# Designing a minibinder for the Weaselvirus tail assembly chaperone

Target, the Weaselvirus tail assembly chaperone: MIKVSEVAEEVRRLAKASPYFQYEAPGDSCKYLEEKDGERVGSCIVGQALVNLGLDKDTISKYEYESAYAVLQETCEVDSMTLLEWVDFVQDEQDAGRPWENCVFLADIKRSEDEY

Starting binder: QLSSKAAALAALRKAALDIMEIRSENERMVDRQLAGASPKERKKAKRELNEFLNVQIDYIKERMEELQ

Computed backbone of the complex, before any changes:
Amino acid sequence: MIKVSEVAEEVRRLAKASPYFQYEAPGDSCKYLEEKDGERVGSCIVGQALVNLGLDKDTISKYEYESAYAVLQETCEVDSMTLLEWVDFVQDEQDAGRPWENCVFLADIKRSEDEY
Amino acid sequence: QLSSKAAALAALRKAALDIMEIRSENERMVDRQLAGASPKERKKAKRELNEFLNVQIDYIKERMEELQ
């Protein structure tokens, strides 16, 4: 089972690979999956992370209107509540149109107090 | 010297946290006042209301990166 810590690590890797990318939702909210050349692929940063980690796309599609918090609680091993909230915050900032590096920057700022 | 950088970084971090709290309050106000509007209209209103605060966040990020 995929761990939330692994999702957070993949989200950070994606953001570092494309730090200036500004996600534009194809509709009114972000989408975990989109179609490209007749194939479903990850769309927003969380959707891309889940697909890259091997979560079944039919499973992901059940949660297209749910927050990252809800999706990860239902589909992943929650090995850290702090990282669950971190991923959810990154998604919220991404949905507001922020470059991915800024999403991670602010998420790190908000979570640095919770480290041992 | 290193202590001075640590203090500067801590102050910048606190400023970012304070701004994020104000953004959250503004977003809750938009959600209440525009509850009957489309999600797209609420998103646009949030972006416009928080524009200056987000510029300040960019400035803080740049200053923290320079202090590395």

All structures and binding effects here are computed predictions, not laboratory measurements.

## The two binder helices

Problem: What does P39W, in binder helix 2, do?

Solution: The modelled interaction gets weaker, so the starting design remains the baseline. P39 only grazes target D28, and the candidate cannot be placed reliably, so contacts leave the loss unexplained.

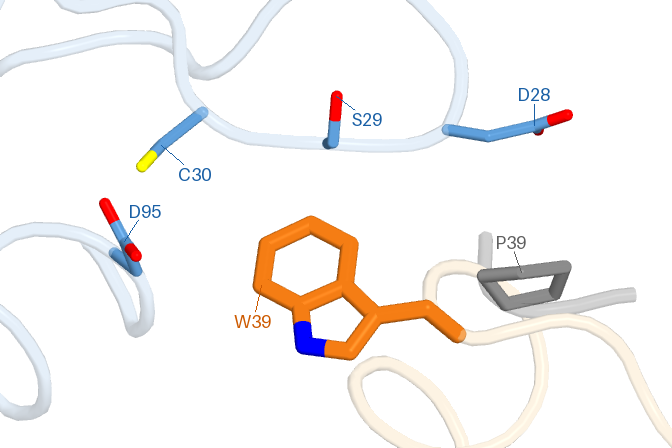
P39W near target D28, S29, C30 and D95, with the old side chain gray, the new one orange and target residues blue. The close-ups each come from a single predicted structure, whose polar contacts are dashed; a bond that most other predictions lack is treated as absent in the text.

Problem: How does the binder fare with R13K, L17M and K43F together?

Solution: Predicted affinity decreases, and none is kept. K13 still touches target I109 but loses arginine's hydrogen bond to S112 and salt bridge with E113. M17 retains leucine's partners, while F43 trades a hydrogen bond to the target's D95 backbone for broader packing. The lost polar contacts may matter, though no replacement is isolated.

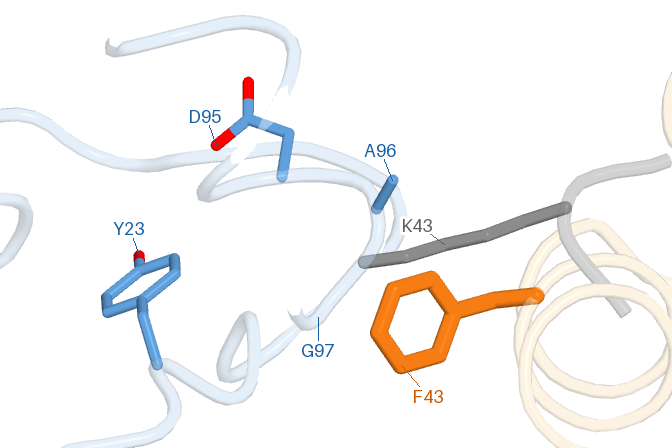
K43F beside target Y23, D95, A96 and G97.

Problem: What follows from R23M in binder helix 1?

Solution: It is predicted to bind worse and is dropped. R23 pairs with target E93, despite lying near the similarly charged R98. Neutral methionine cannot form that salt bridge, a plausible cause, although its pose is uncertain.

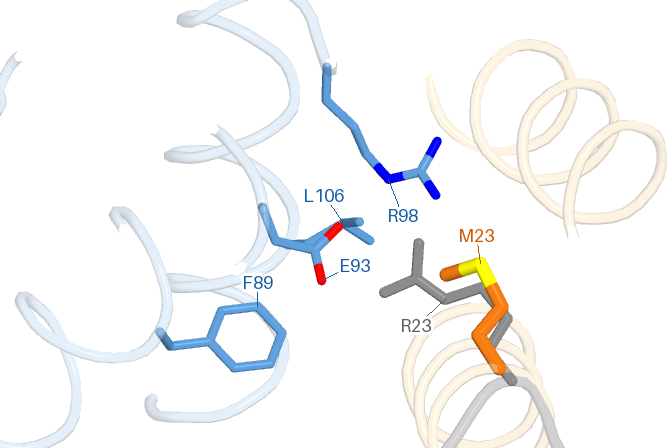
R23M laid onto the earlier design's pose, with target F89, E93, R98 and L106.

Problem: What happens with I57P in binder helix 2?

Solution: Predicted affinity decreases sharply, so isoleucine stays. I57 rests against target F105 and L106, whereas the candidate has no dependable placement. Proline probably sacrifices this hydrophobic fit and may also distort the helix.

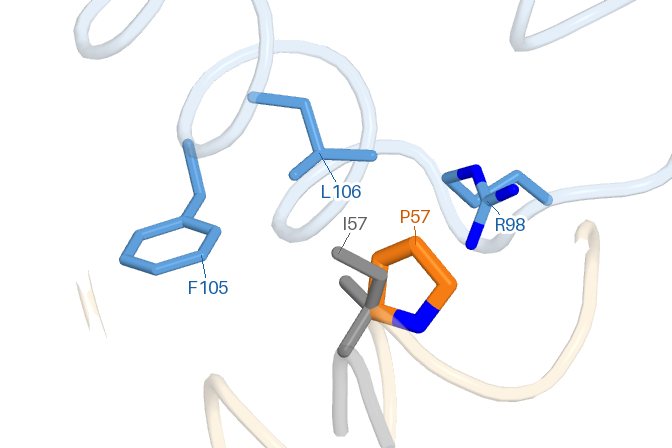
I57P with target R98, F105 and L106.

Problem: Does reversing a binder charge with K43E matter?

Solution: Predicted affinity is about the same, and the baseline stands. K43 hydrogen-bonds to the target's D95 backbone and touches A96, while glutamate makes no lasting contact. Those lysine contacts therefore seem to contribute little.

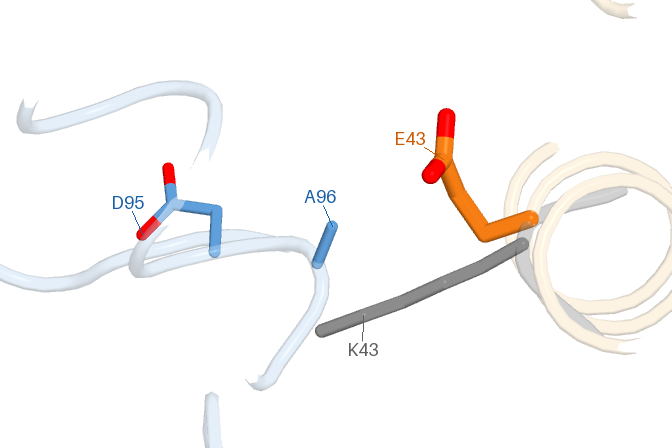
K43E near target D95 and A96.

## Along the target's helices

Problem: What comes of combining R13V, R23Y and N54Q in the binder?

Solution: The set is expected to reduce affinity and is discarded. V13 keeps only target I109, and Y23 leans on target R98 without arginine's bridge to E93. Q54 exchanges a hydrogen bond to target R98 for contact with P99 and N102, and binder D58 loses its bond to N102. Packing apparently fails to compensate for these polar pairings.

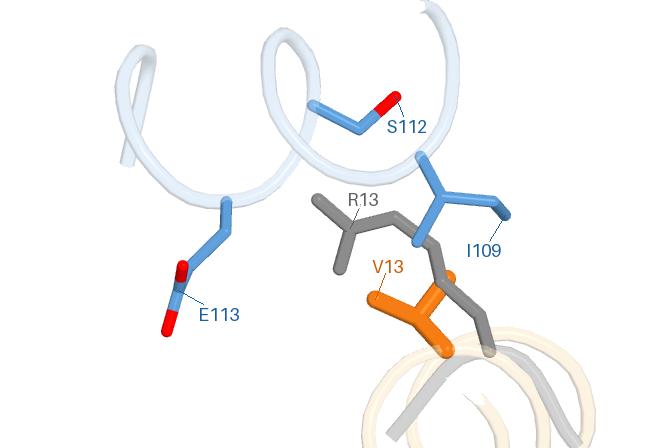
R13V beside target I109, S112 and E113.

Problem: How does K61R, in binder helix 2, fare?

Solution: The modelled interaction gets stronger, and this candidate becomes the baseline. Arginine preserves lysine's salt bridge with target E101 and contact with F105, adding packing against E101 and a hydrogen bond to N102. Its broad guanidinium group likely serves these neighbours at once.

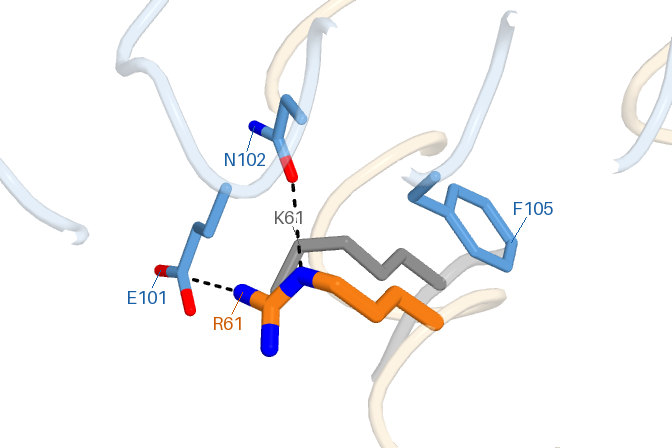
K61R with target E101, N102 and F105.

Problem: What does the binder replacement R23Y do alone?

Solution: Predicted affinity decreases, so R23 stays. Tyrosine again lies against target R98 and gives up the E93 salt bridge, while binder N54 loses packing with R98. Taken with R23M, this suggests that pairing with E93 outweighs any repulsion from R98.

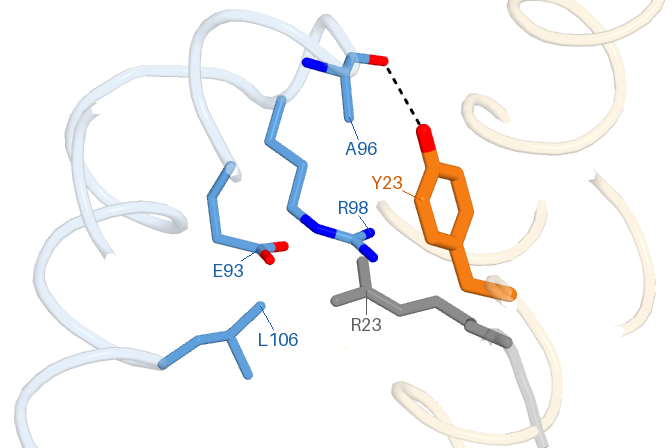
R23Y among target E93, A96, R98 and L106.

Problem: What is the joint effect of R13K, E62T and M64Y on the binder?

Solution: They are expected to enhance affinity, and all join the baseline. R13 by now touches only target I109, whereas K13 also meets E113 and hydrogen-bonds to S112. Y64 keeps methionine's partners, target F105 and I109, perhaps covering them better with its ring. Binder position 62 makes no persistent contact either way. Elsewhere, binder A16 gains target I109 and binder I57 loses F105. Credit cannot be divided, particularly as R13K also belongs to an earlier, unfavorable set.

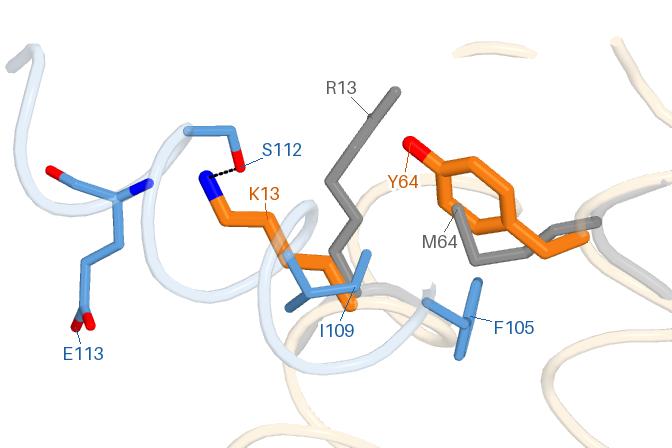
R13K and M64Y with target F105, I109, S112 and E113.

Problem: What does M20I change in binder helix 1?

Solution: The candidate is predicted to bind better and becomes the baseline. Isoleucine retains target F89, L106 and K110 but gives up I109, while binder E51 gains a hydrogen bond to target Q22. A stiffer, branched side chain may suit this largely hydrophobic patch, though the local contacts do not explain the gain.

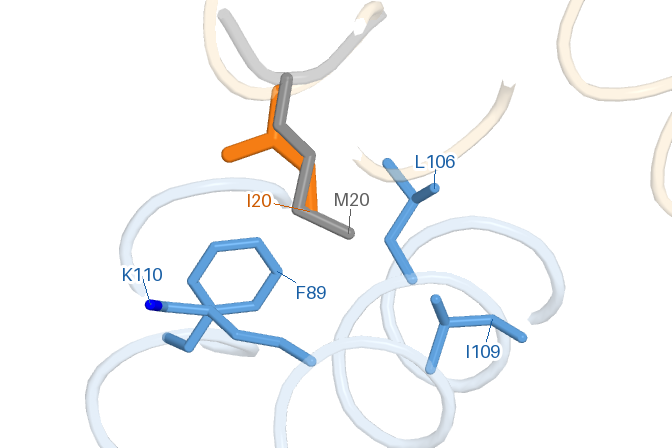
M20I among target F89, L106, I109 and K110.

## The rim and centre of the interface

Problem: How does the binder respond to E27R, Q33E and K46I?

Solution: The modelled interaction gets weaker, and the set is dropped. None of the original residues engages the target consistently. R27 now bridges to target E93 and bonds to the D92 backbone, I46 touches target A96, and binder E33 stays unengaged. However, binder K43, E51 and N54 lose hydrogen bonds to target G27, Q22 and N102, respectively, which may outweigh the gains.

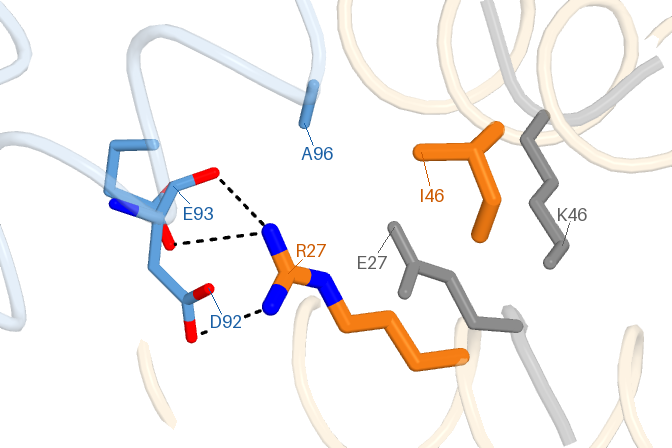
E27R and K46I near target D92, E93 and A96.

Problem: What results from I57K in the binder?

Solution: It is predicted to bind far worse and is rejected. In this baseline I57 nestles against target R98, N102 and L106, but the candidate's pose is unresolved. Lysine would probably bring positive charge into a partly hydrophobic site beside R98. As with proline, losing isoleucine's fit appears costly.

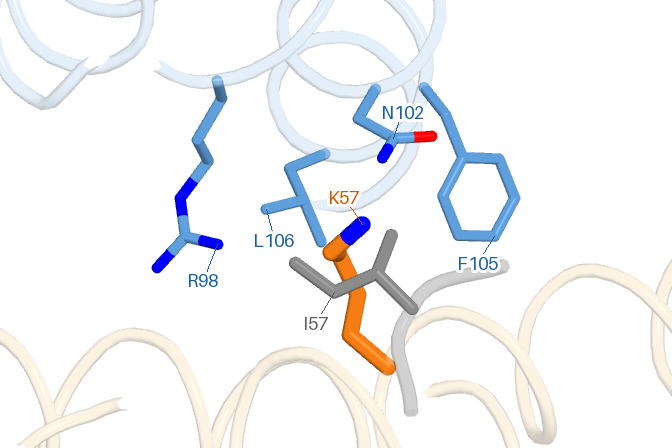
I57K with target R98, N102, F105 and L106.

Problem: What does E27R do to the binder by itself?

Solution: Predicted affinity decreases, so E27 stays. Glutamate has no regular partner, and arginine merely brushes target D92. Meanwhile binder R23 loses its salt bridge with D92, and binder R47 loses contact with target G97. The added arginine may disturb its neighbour R23.

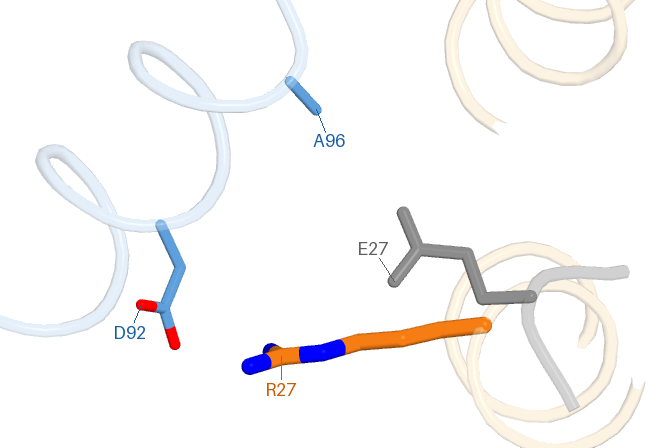
E27R near target D92 and A96.

Problem: What effect does E41A have in binder helix 2?

Solution: The modelled interaction is essentially unchanged, and the baseline holds. Neither side chain stays in contact with the target, which fits the neutral result.

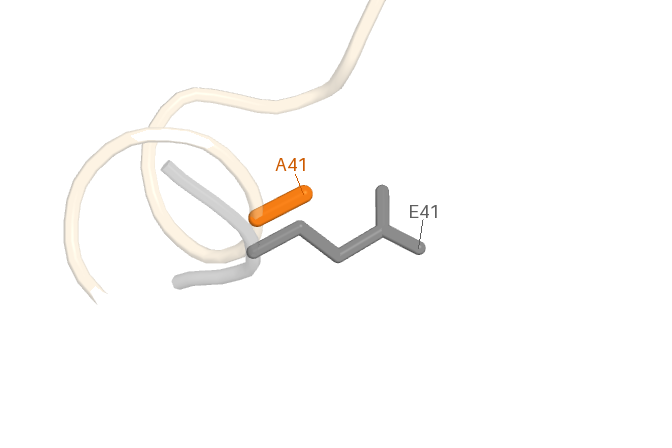
E41A, with no target residue close enough to draw.

## The hydrophobic patch and neighbouring loops

Problem: What happens when the binder takes L17N, I20T and L53N?

Solution: The combination is expected to reduce affinity and is not adopted. N17 swaps packing against target I109 and E113 for a hydrogen bond to E113. T20 keeps target F89 but loses L106 and K110. N53 bonds to target R98, which leucine only skims, and binder R23 loses its bridge to target D92. Reduced hydrophobic coverage is a likely cause, though the replacements are not tested separately.

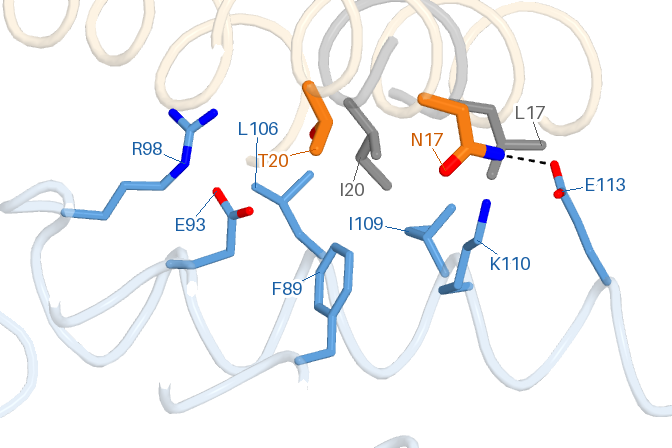
I20T and L17N with target residues including F89, L106, I109, K110 and E113.

Problem: How do K13R, N54R and Y64I affect the binder?

Solution: This candidate is predicted to bind worse, leaving the baseline in place. R13 retains only target I109. R54 trades hydrogen bonds with target R98 and N102 for one with Q22, and the smaller I64 reaches target F105 but not I109. Any of these losses could contribute.

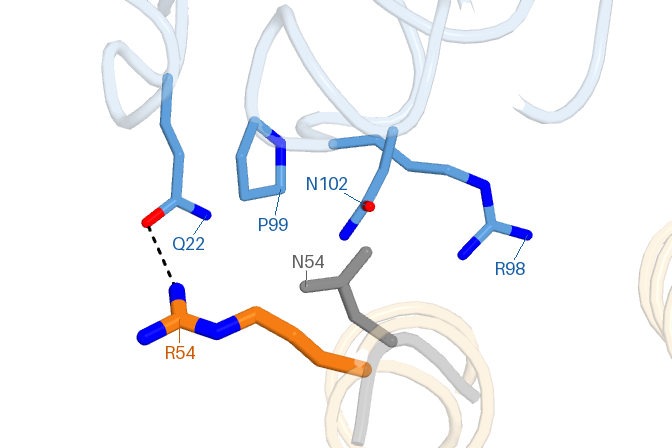
N54R beside target Q22, R98, P99 and N102.

## The whole interface

The best design carries R13K, M20I, K61R, E62T and M64Y. It is predicted to bind far better than the start, with a confidently modelled interface.

Final binder: QLSSKAAALAALKKAALDIIEIRSENERMVDRQLAGASPKERKKAKRELNEFLNVQIDYIRTRYEELQ

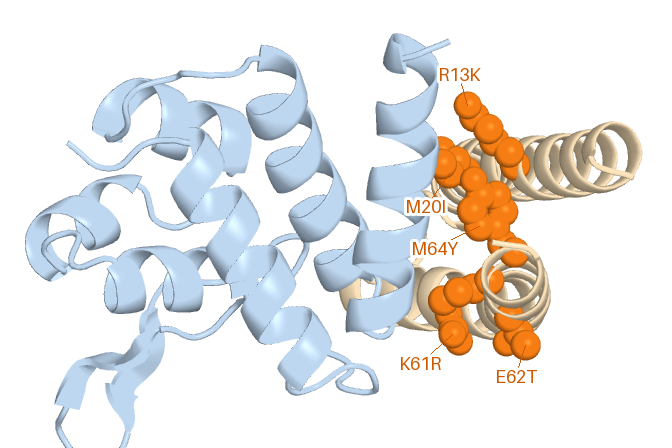
The final complex, with the target pale blue, the binder pale orange and side chains that differ from the start as orange spheres.

The predictions favor hydrophobic coverage of target F89, F105, L106 and I109, supplied by binder A16, L17, I20, I57, I60 and Y64. Isoleucine at 20 and 57 has direct support from single replacements, while Y64 and K13 are supported only as part of a group.

Around that patch, they favor arginine at binder position 23 for target D92 and E93, and at 61 for target E101 and N102. A short hydrogen-bonding side chain, binder N54, appears to suit target R98 and N102.

They argue against proline or lysine at binder position 57, methionine or tyrosine at 23, and arginine at 27. With less certainty, they also disfavor small polar residues at 17 and 20, and longer side chains at 54.